The target was 50S ribosomal protein L25 from the Terrabacteria group.

Target sequence: MELTIECSKRDPKSKPNALRRQGLLPAVLYGHDGANSISLTVNEREMSTLLRKAKVQETPIMVNIPDLSWNGEAIVQEVQTHPWKKEIYHISFFVQK

Starting antibody Fv, numbered sequentially along each chain: VH: QVQLQESGPGLVKPSETLSLTCTVSGFSVRDYTLHWVRQAPGKGLEWLGVIHIGLPPQYNTPFTSRLTISVDTSKNQFSLKLSSVTAADTAVYYCARYDDDYLDHWGQGTLVTVSS VL: EIVLTQSPDFQSVTPKEKVTITCRASQSVGKYLHWYQQKPDQSPKLLIKHATTLVSGIPSRFSGSGSGTDFTLTINSLEAEDAATYYCQQTKITPRTFGQGTKLEIK

A model of the two together, with the target as the first chain:
Amino acid sequence: MELTIECSKRDPKSKPNALRRQGLLPAVLYGHDGANSISLTVNEREMSTLLRKAKVQETPIMVNIPDLSWNGEAIVQEVQTHPWKKEIYHISFFVQK
Amino acid sequence: QVQLQESGPGLVKPSETLSLTCTVSGFSVRDYTLHWVRQAPGKGLEWLGVIHIGLPPQYNTPFTSRLTISVDTSKNQFSLKLSSVTAADTAVYYCARYDDDYLDHWGQGTLVTVSS
Amino acid sequence: EIVLTQSPDFQSVTPKEKVTITCRASQSVGKYLHWYQQKPDQSPKLLIKHATTLVSGIPSRFSGSGSGTDFTLTINSLEAEDAATYYCQQTKITPRTFGQGTKLEIK
């Protein structure tokens, strides 16, 4: 079973709290060359569902970015959460190849 | 005004490397994803690959070992190299700009013939 | 890989008739299906984006419908200038495959 998540290119002028009010999370995708990271948004509910099935830093997932005509394998490298409310604030994806 | 123009040698010998450049104007290669597509004479369109700066390029499966797509931000150009060519690689090669999920602007195409 | 199958491969048509071309995907592509027109010795030209949206400058006799796996391009009153080869393309996942094409000729 292949785990997948759809992301969109993030508007550089968007504000994180406005995104979260729309049900979106800020995210970043990067590889071994961190100089060229890509700012993304992802649906909060879909991301939460994925995280119940995927182990952070371990489980390969397919990231689809239609805005950039790109899809590829990555891992969830980091999940930033509120310490008491368990709300997700930010997601980092790492492209292993 | 958005324009794309393919260029490169029209004739390539078998086993050599086919090398093409897509020169663009009216937009920056930093802002848009670019696709390469080819069409053998009398045949349909064949998708080759895609590149966006900051992301690994992606290639159609038959070409993963032979195809290299790259971008040069200083020249505002995209490039394609296809190694170990045969007569089956004879085609018109197009570059095309991707915007909002579709290919909105295409170059005029350049014919590359692989022959001894 | 998603295979796109167009039907018919070829059709000879009379002006002012309604023409329907279909594209079937081997798996769902959602709305990420686009239609292109290619006249002889020319580059392809985008007609319909996201399955249903007519591109600015394209005559209103062209329309697109469908989602998921089954898509249709319709020309409601064919004109002589519409003689061309038509391709669908999916852009949901790599490889961004094209259909095999449908050639329309005018009687």

All structures and binding effects described here were predicted by computation, not measured.

## Design 1: VH 58

The first edit was Q to N at VH position 58, where the glutamine lay against target W70 and hydrogen-bonded to the backbone of target N71. Predicted binding was essentially unchanged, so the starting Fv remained the baseline. The shorter amide kept both interactions, which probably explained the tolerance.

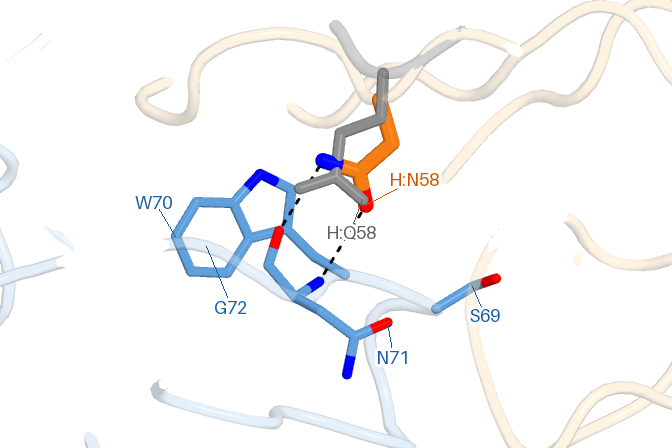
Q to N at VH position 58, with the old side chain in gray, the new one in orange and target S69, W70, N71 and G72 in blue. Here and below, any dashes link polar atoms that lie close in one sampled model; the discussion ignores those that don't recur across predictions.

## Design 2: VH 31 and 54

This design combined D to Y at VH position 31 with G to L at VH position 54. The aspartate had grazed target K9, and the glycine target N36 and I38. The pair was predicted to weaken binding and was dropped. The complex could not be modelled reliably, so no contacts were available to explain the loss.

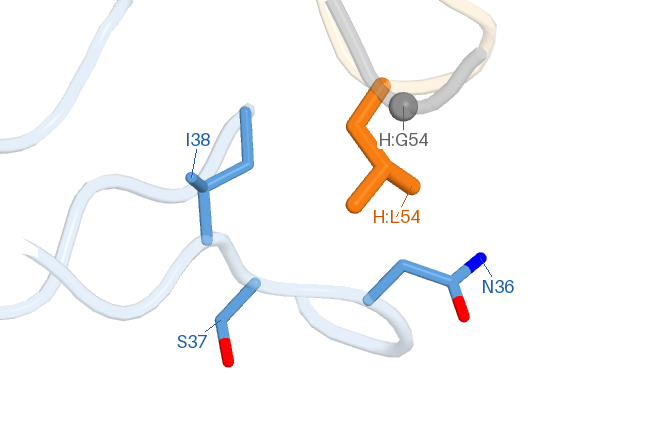
G to L at VH position 54, with target N36, S37 and I38.

## Design 3: VH 54 and VL 32

G to H at VH position 54, beside target N36 and I38, was paired with Y to L at VL position 32, where the tyrosine hydrogen-bonded to target E6 and rested on P66. These edits were expected to reduce affinity, and the baseline stood. Again, no dependable binding geometry emerged. Both designs that enlarged VH G54 fared worse, which might reflect limited room there, but each carried a second edit.

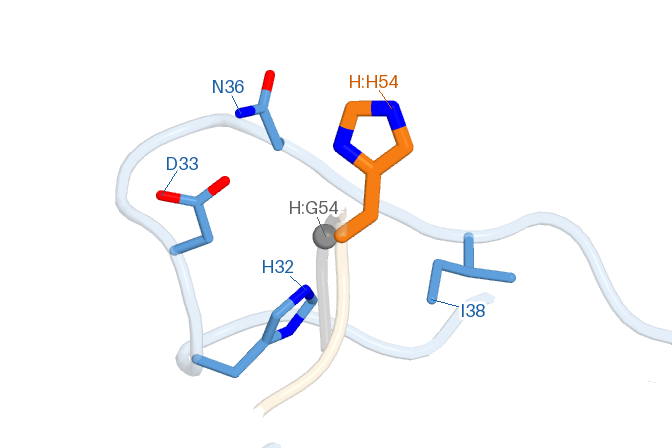
G to H at VH position 54, with target H32, D33, N36 and I38.

## Design 4: VL 96

The edit was R to H at VL position 96, in CDR-L3. The arginine had pressed against target S69 and hydrogen-bonded to its backbone and side chain. Histidine was predicted to strengthen binding greatly, and this design became the baseline.

VL H96 still touched target S69, without those hydrogen bonds. Elsewhere, VH V50 met target S69, VH L55 reached target H32 and VH D101 bonded to the backbone of target D67, while VH T33 lost its hold on target L68. A compact, largely neutral ring may have let the surrounding loops settle around the small serine better than the long, charged arginine had.

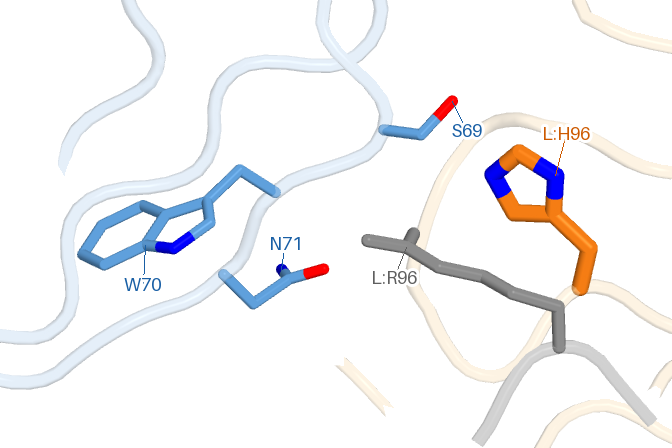
R to H at VL position 96, with target S69, W70 and N71.

## Design 5: VH 98 and 101

CDR-H3 received two edits, Y to N at VH position 98 and D to S at VH position 101. The tyrosine had hydrogen-bonded to the backbone of target P66 and contacted D67 and S69. The aspartate had lain against target D67 and bonded to its backbone. Together the edits were expected to enhance affinity, and both joined the baseline.

VH N98 hydrogen-bonded to target S69 and the backbone of D67, while VH S101 only skimmed that stretch. VH T33 regained target L68, although CDR-H2 lost contacts with target H32 and L68. The gain could have come from the amide's new bonds or from removing an acid beside target D67, and neither edit was tested alone.

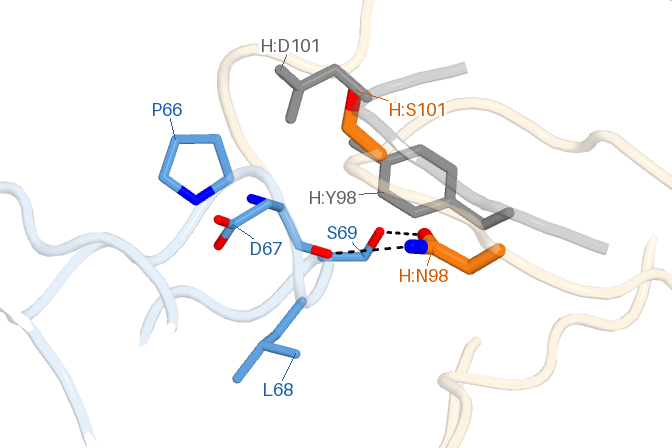
Y to N at VH position 98 and D to S at VH position 101, with target P66, D67, L68 and S69.

## Design 6: VL 93 and 96

I to S at VL position 93 and H to N at VL position 96 replaced side chains that touched target N71 and S69, respectively. The combination was predicted to weaken binding and was not kept. VL S93 merely brushed target N64. VL N96 gained a hydrogen bond to target S69, but VH N98 lost its own. The design thus seemed to give up nonpolar contact while only exchanging one polar partner for another.

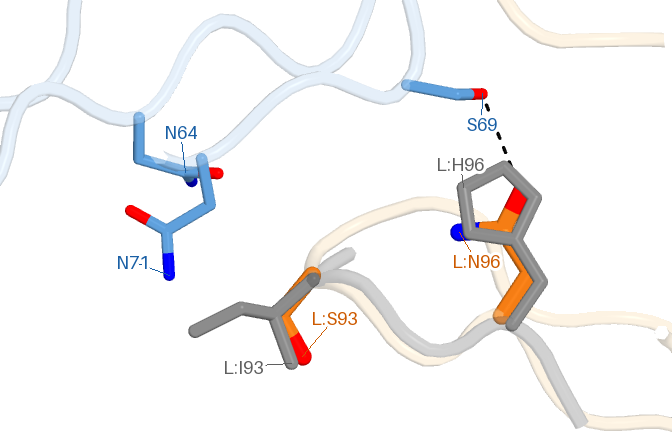
I to S at VL position 93 and H to N at VL position 96, with target N64, S69 and N71.

## Design 7: VH 100

D to K at VH position 100 reversed a negative charge that sat near the similarly charged target D67. Expected affinity stayed about level, and the baseline was retained. The lysine made only glancing contact with target D67 and formed no salt bridge, suggesting that charge here mattered little.

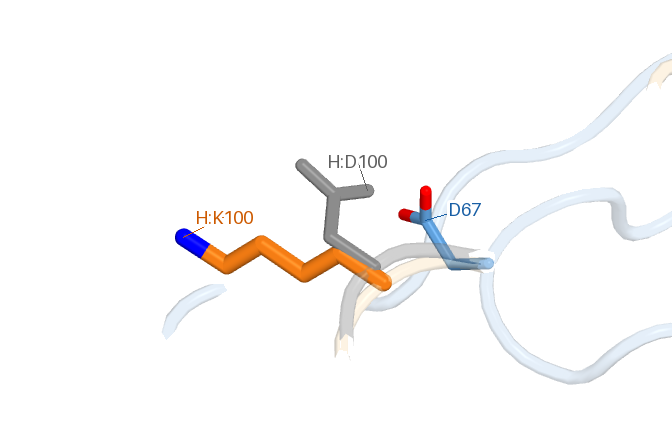
D to K at VH position 100, with target D67.

## Design 8: VH 52 and VL 96

This design made the edits H to G at VH position 52 and H to F at VL position 96. The first histidine had lightly touched target I38 and L68, and the second lay against target S69. The pair was expected to reduce affinity sharply and was discarded.

VH G52 had no lasting contact with the target, whereas VL F96 still met target S69. VH P56 lost its backbone hydrogen bond to target W70 and VL I93 left target N71, although VL T94 gained bonds to that residue. Glycine may have loosened CDR-H2, or a wholly nonpolar ring may have suited the serine poorly. The two effects could not be separated.

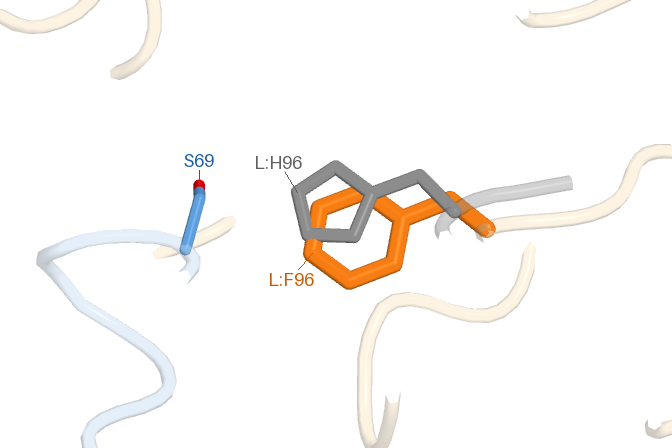
H to F at VL position 96, with target S69.

## Design 9: VH 35

The edit H to E at VH position 35 replaced a CDR-H1 residue that hydrogen-bonded to target S69. It was predicted to weaken binding substantially, so histidine stayed. The glutamate scarcely reached target S69, and VH N98 lost its bond to the backbone of target D67. New hydrogen bonds from VL T94 and H96 evidently did not compensate. A likely cost was placing a carboxylate, which is hard to strip of water, in the interface without a good partner.

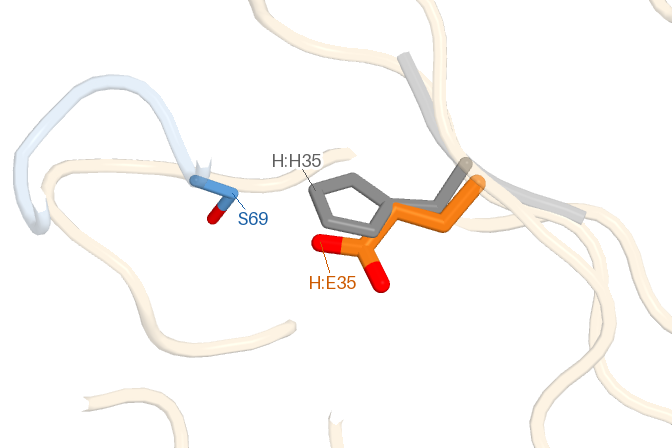
H to E at VH position 35, with target S69.

## Design 10: VH 33

Also in CDR-H1, T to P at VH position 33 replaced a threonine that contacted target L68 and hydrogen-bonded to its backbone. Proline was expected to enhance affinity and was carried into the baseline.

VH P33 kept the contact but not the hydrogen bond. VH H52 and L55 also closed on target L68, and VL T94 gained a backbone bond to target N71. The rigid, nonpolar ring probably helped organize a cluster around the leucine that was worth more than the lost bond.

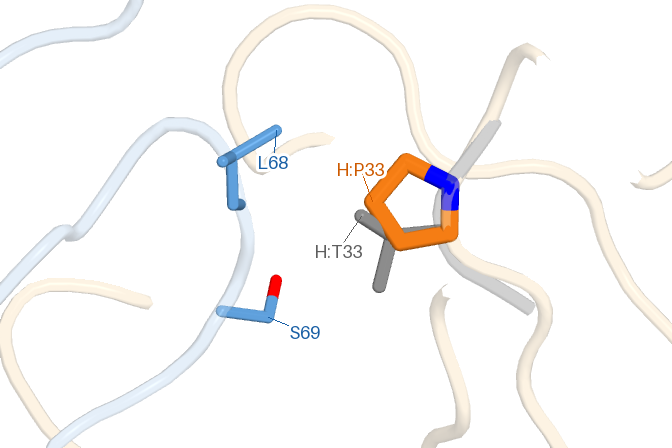
T to P at VH position 33, with target L68 and S69.

## Design 11: VL 94

The edit was T to I at VL position 94. The threonine had touched target S69 and hydrogen-bonded to target N71 through both backbone and side chain. Isoleucine was predicted to weaken binding and was set aside. It contacted both target residues but made neither bond, while VL I93 slipped from target N71 and VH L55 from target L68. The target's amide apparently favored a hydroxyl partner over extra hydrocarbon.

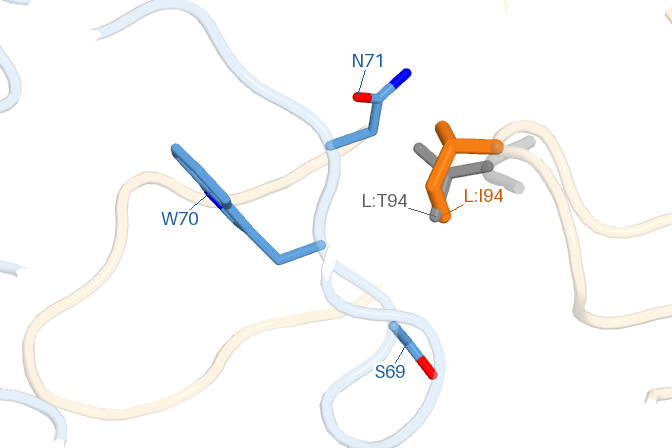
T to I at VL position 94, with target S69, W70 and N71.

## Design 12: VH 58

Q to L at VH position 58 removed the amide that lay on target W70 and bonded to the backbone of target N71. Little change in affinity was expected, and the baseline kept glutamine. Leucine preserved only the tryptophan contact. Since Q, N and L performed alike, covering target W70 may have been enough, with the hydrogen bond adding little.

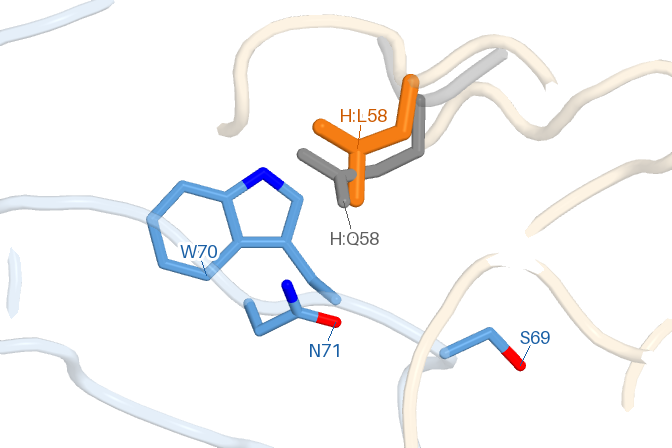
Q to L at VH position 58, with target S69, W70 and N71.

## Design 13: VH 100

D to T at VH position 100 put a neutral residue in place of the acid near target D67. Predicted binding was about the same, and the edit was not adopted. Threonine made only marginal contact with target D67. The similar results for negative, positive and neutral side chains suggested a peripheral position.

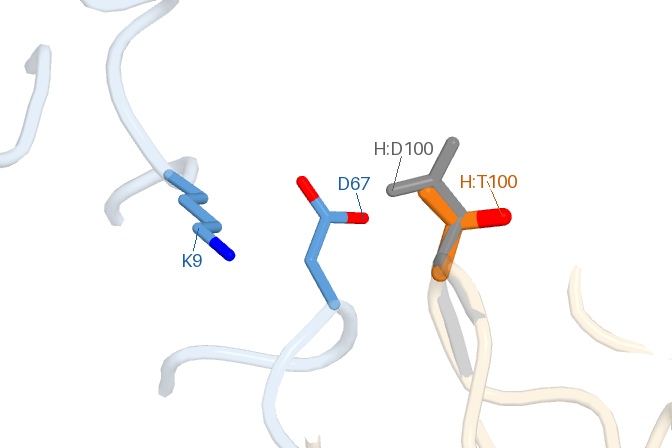
D to T at VH position 100, with target K9 and D67.

## Design 14: VH 101

The edit was S to F at VH position 101, whose backbone hydrogen-bonded to that of target D67 in the current baseline. It was expected to reduce affinity markedly, and serine was retained. The phenyl ring lay against target P66 and D67, but VH I53 lost target N36 and VH P56 lost target H32. Bulk in CDR-H3 may have tilted the target away from CDR-H2.

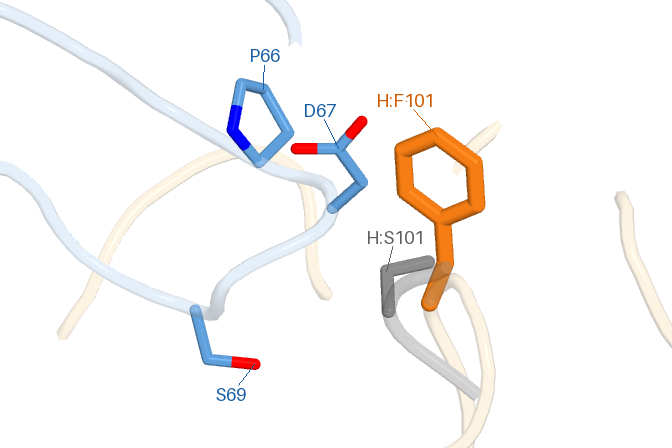
S to F at VH position 101, with target P66, D67 and S69.

## Design 15: VH 33 and VL 93

P to G at VH position 33 accompanied I to M at VL position 93. The proline had rested on target L68 and the isoleucine on target N71. The pair was predicted to weaken binding severely, leaving the baseline in place.

VH G33 made no persistent target contact, whereas VL M93 touched both target N64 and N71. VH I53 also lost target N36, and VH S101 its backbone bond to target D67. Losing the proline's shape and rigidity was a plausible cause, although the methionine could have contributed.

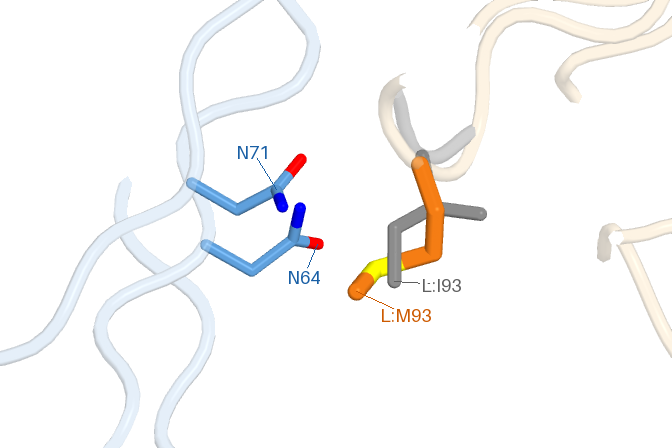
I to M at VL position 93, with target N64 and N71.

## Final design and target preferences

Design 10 was the best overall and was predicted to bind far more strongly than the starting Fv. It carried T to P at VH position 33, Y to N at VH position 98, D to S at VH position 101 and R to H at VL position 96.

Final sequence: VH: QVQLQESGPGLVKPSETLSLTCTVSGFSVRDYPLHWVRQAPGKGLEWLGVIHIGLPPQYNTPFTSRLTISVDTSKNQFSLKLSSVTAADTAVYYCARNDDSYLDHWGQGTLVTVSS VL: EIVLTQSPDFQSVTPKEKVTITCRASQSVGKYLHWYQQKPDQSPKLLIKHATTLVSGIPSRFSGSGSGTDFTLTINSLEAEDAATYYCQQTKITPHTFGQGTKLEIK

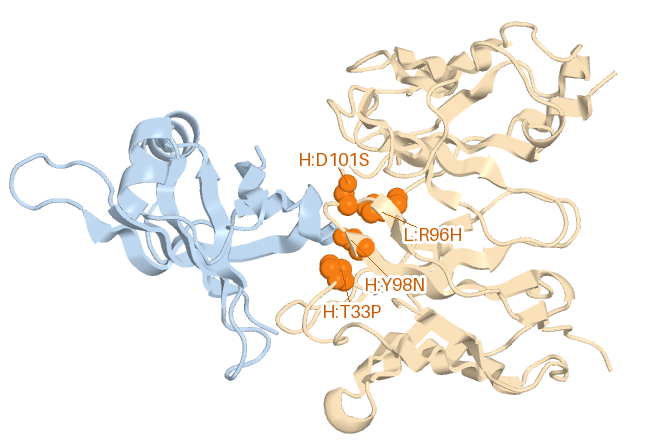
The final complex, with the target in pale blue, the binder in pale orange and side chains that differ from the start as orange spheres.

The modelled interface centered on target P66 to N71. Around target L68 and W70, the predictions favored close, largely nonpolar contact, with proline at VH 33 supported by VH H52, L55 and P56. Around target D67 and S69, they favored compact polar residues: histidine at VH 35 and VL 96, and the pairing of VH N98 with S101. Target N71 was best served by a hydrogen-bonding threonine at VL 94, with VL I93 alongside. VH 58 and 100 tolerated every replacement tried.

The predictions argued against an acid at VH 35, a bulky aromatic at VH 101, isoleucine at VL 94 and arginine at VL 96. On the weaker evidence of paired edits, they also disfavored glycine at VH 33 or 52, large residues at VH 54, and the tested replacements of VL Y32, I93 and H96. Overall, they favored side chains that preserved the fit of neighboring loops, even at the cost of a hydrogen bond.